# Reading an antibody interface with arsenate reductase

The target is arsenate reductase from a Porticoccaceae bacterium.

Target sequence: MTTIIYGINNCDSVQKAKRWLVENQIDFSFHDFRKDGLEHKLVLRWVGKIQWDLLLNRRGTTWRGIDQKIKNDIDGATIVNFLCDHPTVIKRPVLEHGDLLLVGFNEIDYMQLFK

Starting antibody Fv, numbered sequentially along each chain: VH: EVQLQESGPSLVKPSQTLSLTCSVTGDSVSRRAWSWIRKFPGNKLEYMGYIRADGITYYHPSLKSRISITRDTSKNQHYLQLSSVTTEDTATYYCANLGLGYWGEGTLVTVSA VL: DIVLTQSPATLSVTPGDSVSLSCRASQSVDDFLHWYQQKSHESPRLLIKYASILESGIPSRFSGSGSGTDFTLSINSVETEDFGMYFCQQLGGRPLTFGGGTKLEIK

Nothing here is measured in a laboratory: all structures and effects on binding are a model's predictions.

## The VL loops at target D27 and the nearby helix

The first mutant changes R to M at position 94 of VL, in CDR-L3, where the arginine forms a salt bridge with target D27. By the model, it is far less likely to bind than the starting design, which remains the incumbent, the best design so far. The antibody cannot be placed reliably on the target, so there are no new contacts to read. Methionine is long but uncharged, which suggests that the missing positive charge matters.

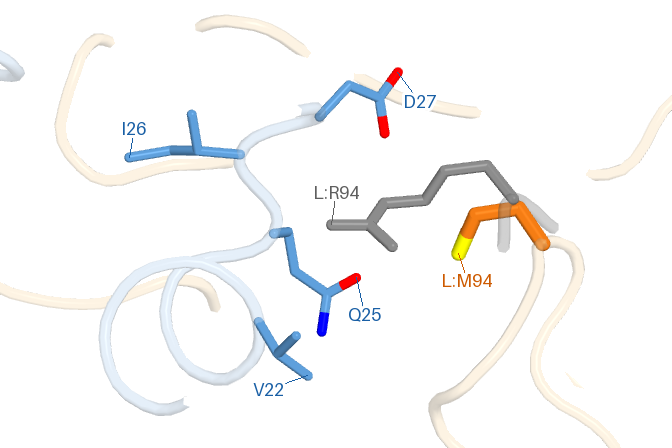
R to M at VL position 94 beside target V22, Q25, I26 and D27, with the old side chain in gray, the new one in orange and target residues in blue. Throughout, dashed lines are the polar contacts of just the one model drawn; some don't hold up in repeat predictions, and the text doesn't count them.

The same VL arginine, paired with target D27, is next changed from R to K at position 94. This mutant outperforms the start in silico and becomes the incumbent. Lysine keeps the salt bridge and adds a hydrogen bond to the backbone of target Q25, while VH L100 comes to rest against target E23. The gain plausibly comes from keeping the charge in a smaller end group that fits this target loop differently.

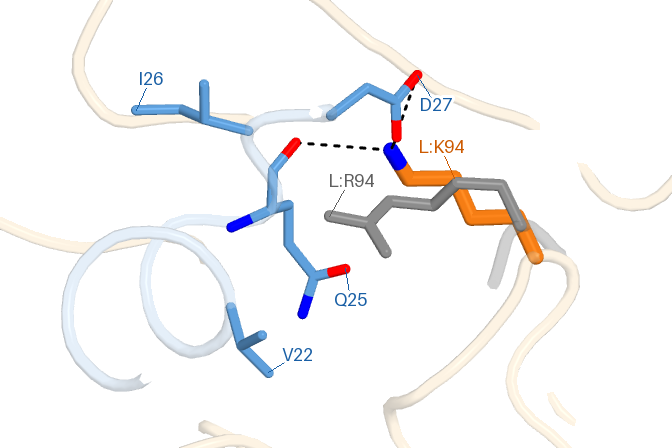
R to K at VL position 94, with target V22, Q25, I26 and D27.

In CDR-L2, the change is Y to W at position 50 of VL. The tyrosine lies against target R19 and E23 and donates a hydrogen bond to the glutamate. The change is expected to help, and it is carried forward. Tryptophan gives up the hydrogen bond but covers target V22 as well as R19 and E23, and VL D30 gains a hydrogen bond to target Q15. Covering more of the helix's nonpolar surface probably outweighs the lost polar contact.

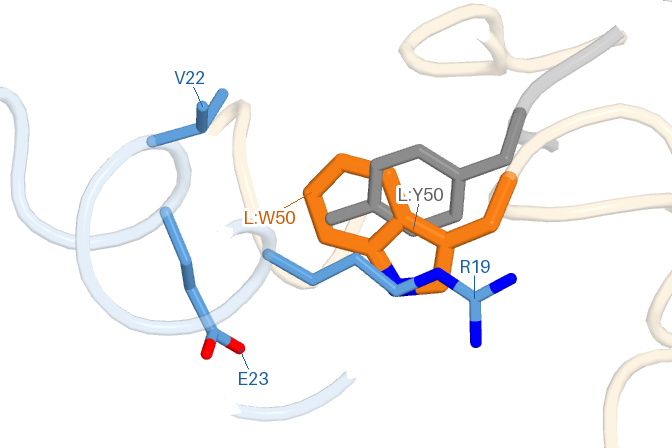
Y to W at VL position 50, with target R19, V22 and E23.

## The VH loops at target Q25 and E23

VH has its own Y50, in CDR-H2, resting against target Q25. Changing Y to L at position 50 of VH is expected to hurt greatly, and the incumbent stands. Leucine still touches target Q25, but VH A33 and R52 lose their packing there, and VL D30 loses its bond to target Q15. New contacts join VH R52 to target N24, VH D54 to target K115, and VL K94 to target Q25. The shorter, branched side chain seems to let the interface shift, and the contacts gained do not make up for it.

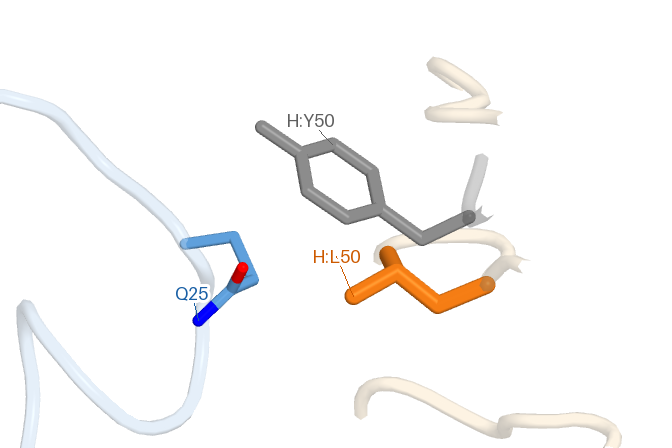
Y to L at VH position 50, with target Q25.

The next mutant changes L to Y at position 100 of VH, in CDR-H3, where leucine leans on target E23. It underperforms the incumbent in silico and is set aside. The tyrosine finds no consistent partner on the target, and VH A33 loses touch with target N24. A rigid ring may simply fit this space poorly.

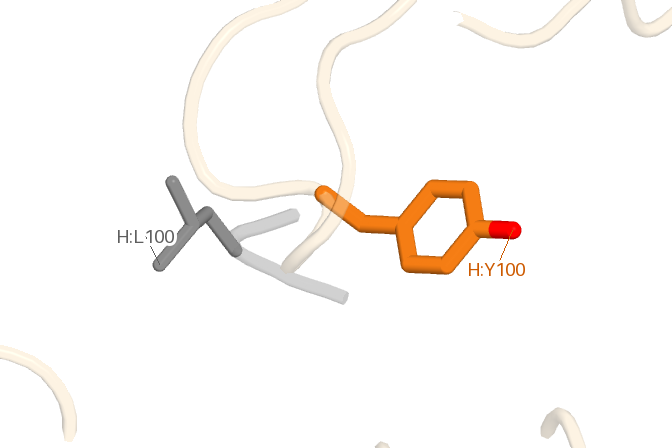
L to Y at VH position 100, with the earlier binder superimposed on the new pose.

Another change to the leucine beside target E23 is L to R at position 100 of VH. The model finds this mutant more likely to bind, and it takes over as the incumbent. Arginine preserves the packing against target E23 and forms salt bridges with both target E23 and E107. The likely explanation is that its aliphatic stem does the leucine's job while its charged tip complements an acidic patch.

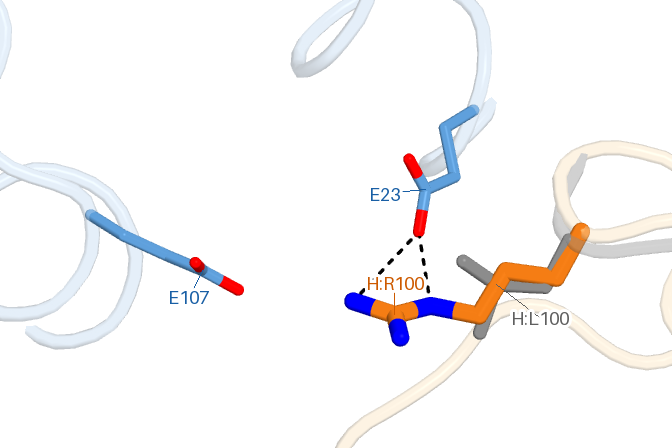
L to R at VH position 100, with target E23 and E107.

## Both chains around the end of the target helix

Back in CDR-L3, the lysine paired with target D27 is changed from K to Y at position 94 of VL. In silico, the mutant underperforms by a wide margin, so lysine stays. No trustworthy arrangement of the complex emerges. Like methionine, tyrosine offers bulk without a positive charge, which again points to the salt bridge.

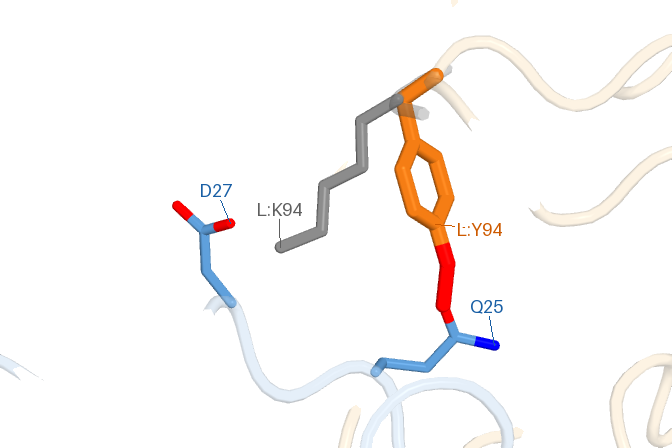
K to Y at VL position 94, with target Q25 and D27.

Changing Y to Q at position 50 of VH replaces the ring that lies against target Q25. The predicted effect is roughly neutral, and the incumbent keeps its tyrosine. Glutamine both packs against target Q25 and hydrogen bonds to it. Meanwhile VH A33 loses contact with target N24, VH R52 its bond to the target Q25 backbone, and VL F32 its contact with target R19. The new bond may offset these losses, a compensation that leucine cannot offer. An aromatic ring is apparently not essential here.

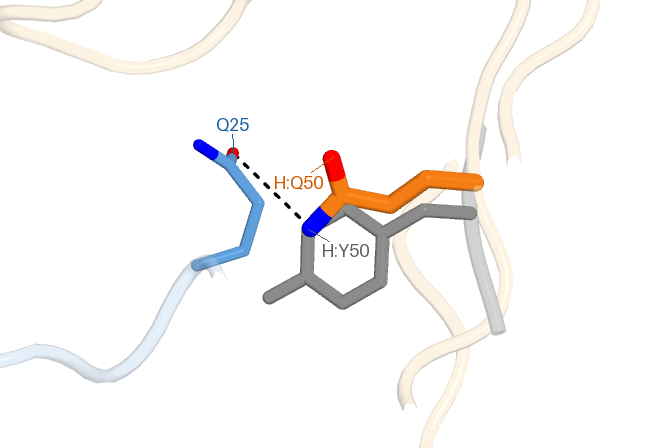
Y to Q at VH position 50, with target Q25.

Next comes L to S at position 96 of VL, a CDR-L3 residue that only grazes target Q25. This change is expected to hurt and is not kept. Serine makes no lasting contact with the target, and VH R52 loses its hydrogen bond to the target Q25 backbone. The leucine may work indirectly, supporting the neighbouring loops, so a residue with little direct contact is not necessarily free to vary.

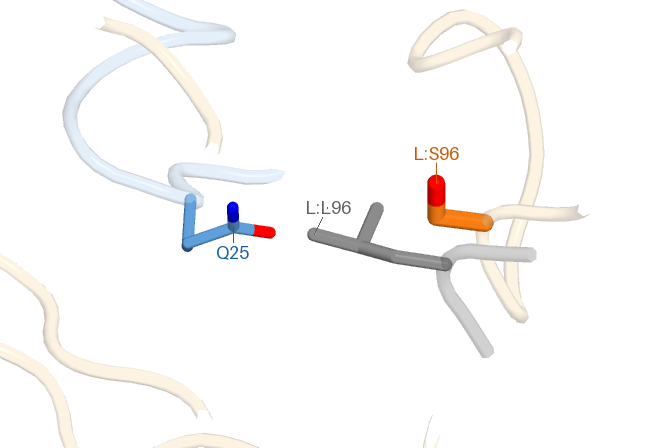
L to S at VL position 96, with target Q25.

The following mutant changes R to K at position 100 of VH, where arginine packs against target E23 and bridges to target E23 and E107. By the model it is about as likely to bind as the incumbent, which retains arginine. Lysine keeps the packing and the salt bridge at target E23 but not the bridge to E107. This suggests that a positive charge near target E23 supplies most of the benefit.

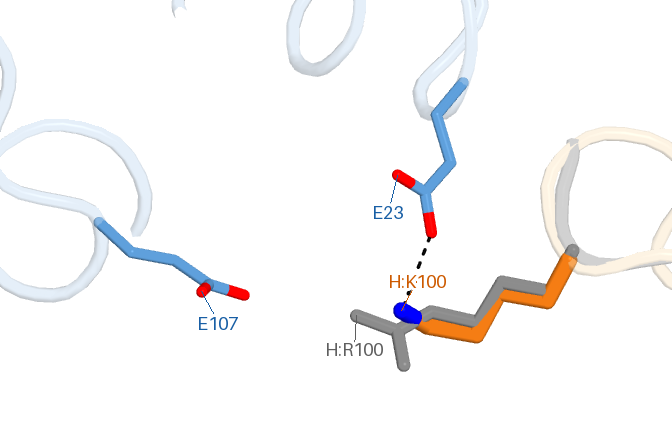
R to K at VH position 100, with target E23 and E107.

## CDR-L1 and CDR-L2 along the helix face

Changing W to S at position 50 of VL replaces the ring spread over target R19, V22 and E23. The model rates the mutant much less likely to bind, and tryptophan remains. The predicted complex is too uncertain for its contacts to be interpreted. Serine is presumably too small to cover the surface that either aromatic residue reaches.

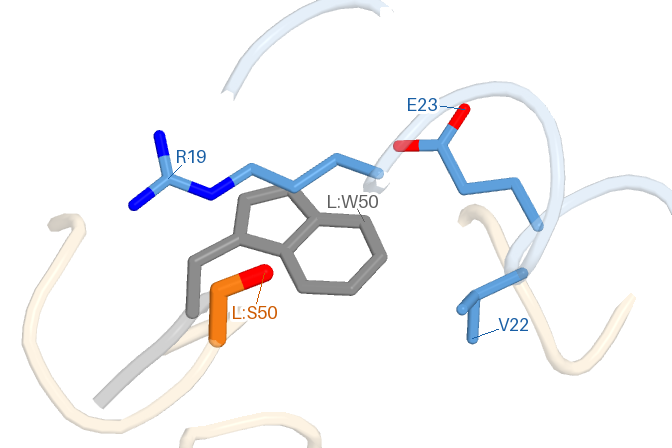
W to S at VL position 50, with target R19, V22 and E23.

In CDR-L1, the change is F to E at position 32 of VL, whose ring sits against target K18, R19 and V22. This mutant underperforms severely in silico and is dropped. Here too, the model settles on no dependable binding arrangement. Glutamate might seem a natural partner for two basic residues, but lysine and arginine also have long nonpolar stems. Together with the valine, these probably form a surface better suited to a ring than to a carboxylate.

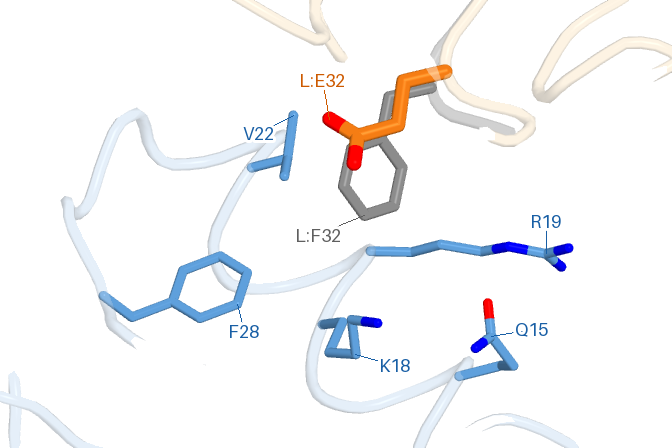
F to E at VL position 32, with target Q15, K18, R19, V22 and F28.

Nearby, D to Y at position 30 of VL replaces an aspartate that hydrogen bonds to target Q15 and forms a salt bridge with target K18. The result is less likely to bind, by the model, so aspartate is retained. Tyrosine has no stable contact with the target, and VL F32 loses its packing against target K18 and R19. The aspartate's polar contacts may help hold the loop where that phenylalanine can work.

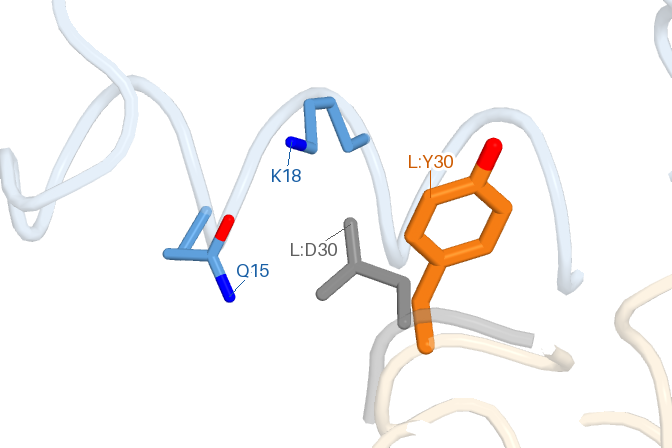
D to Y at VL position 30, with target Q15 and K18.

The change from W to Y at position 50 of VL restores the starting residue where tryptophan covers target R19, V22 and E23. It is expected to hurt substantially, and the incumbent is unchanged. Tyrosine recovers the hydrogen bond to target E23 and touches target R19 and E23, but misses V22. VH R100 also stops packing against target E23, and VL D30 loses its bond to target Q15. The penalty exceeds the earlier gain from tryptophan, perhaps because VH R100, acquired since then, sits better alongside the larger ring.

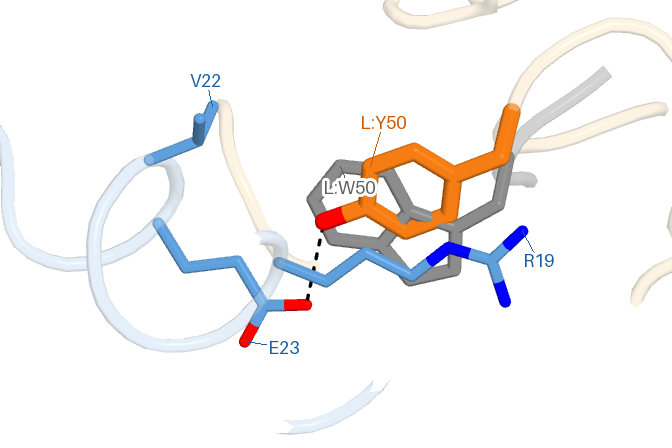
W to Y at VL position 50, with target R19, V22 and E23.

## CDR-H1 and CDR-L3 from target N24 to D27

In CDR-H1, a mutant changes A to V at position 33 of VH, where alanine touches target N24 and Q25. It outperforms the incumbent in silico and replaces it. Valine touches the same residues, so the contacts alone do not explain the gain. Its extra methyl groups may fill the space more snugly.

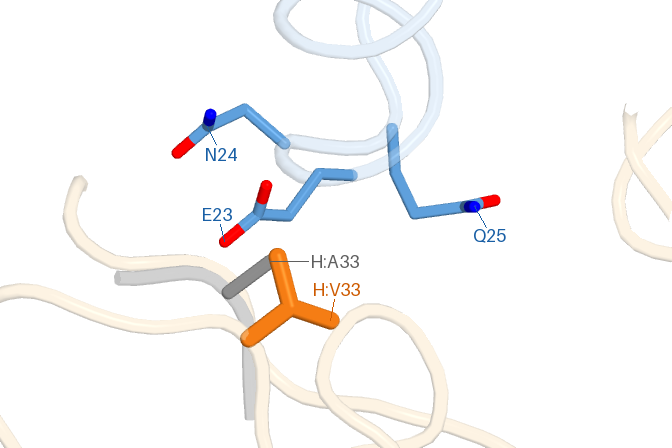
A to V at VH position 33, with target E23, N24 and Q25.

On that background, K to S at position 94 of VL replaces the salt bridge partner of target D27. The model finds binding less likely, and lysine is kept. Serine does not reliably reach the target, and VH R100 loses its packing against target E23. Every uncharged residue tried here fares worse, consistent with a need for positive charge. Serine's penalty is milder than that of methionine or tyrosine, though the differing backgrounds prevent a clean comparison.

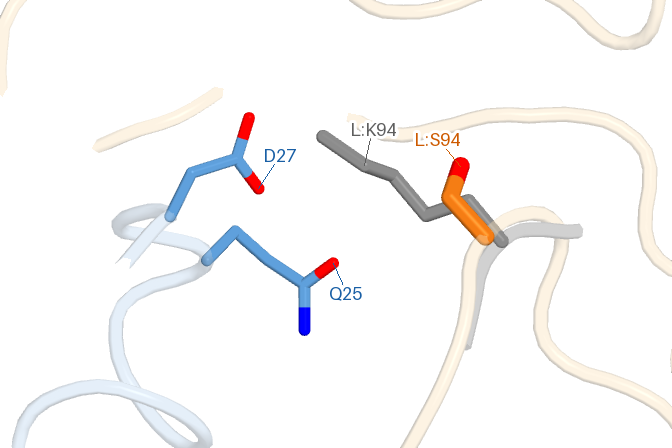
K to S at VL position 94, with target Q25 and D27.

## The interface as a whole

The best design combines VL K94, VL W50, VH R100 and VH V33. By the model, it is far more likely to bind than the start, and its interface is predicted with confidence.

Final sequence: VH: EVQLQESGPSLVKPSQTLSLTCSVTGDSVSRRVWSWIRKFPGNKLEYMGYIRADGITYYHPSLKSRISITRDTSKNQHYLQLSSVTTEDTATYYCANLGRGYWGEGTLVTVSA VL: DIVLTQSPATLSVTPGDSVSLSCRASQSVDDFLHWYQQKSHESPRLLIKWASILESGIPSRFSGSGSGTDFTLSINSVETEDFGMYFCQQLGGKPLTFGGGTKLEIK

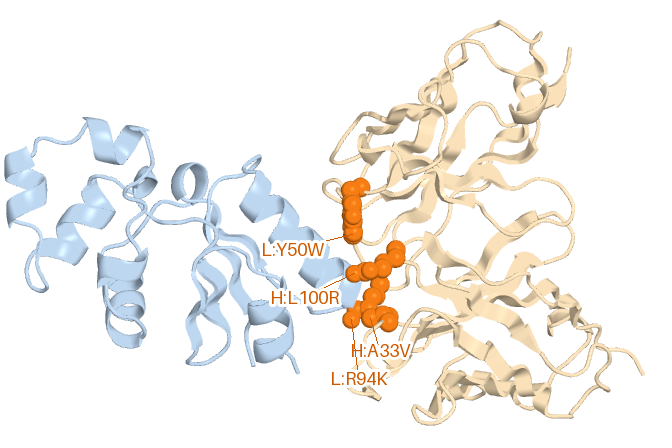
The whole final complex, with the target in pale blue, the binder in pale orange and side chains that differ from the start as orange spheres.

Along the target helix, the predictions favor aromatic cover bordered by complementary charges. VL F32 lies against target K18, R19, V22 and F28, while VL W50 covers target R19 and V22 and is preferred to tyrosine. VL D30 supplies an acidic partner for target Q15 and K18. VL D31 meets target Q15 and R19, and VL L91 touches target V22, although neither is tested by a change.

Opposite the target's acidic residues, the predictions favor long, positive side chains: lysine ahead of arginine at VL position 94 for target D27, and either one at VH position 100 for target E23. Around target N24 and Q25, they favor valine over alanine at VH position 33, and tyrosine or glutamine at VH position 50. Leucine at VL position 96 may support the hydrogen bond from VH R52 to the target Q25 backbone.

The changes to avoid, according to the model, are removing the charge at VL position 94, shrinking VL W50 or L96, putting glutamate in place of VL F32, placing leucine at VH position 50, and introducing tyrosine at VL position 30 or VH position 100.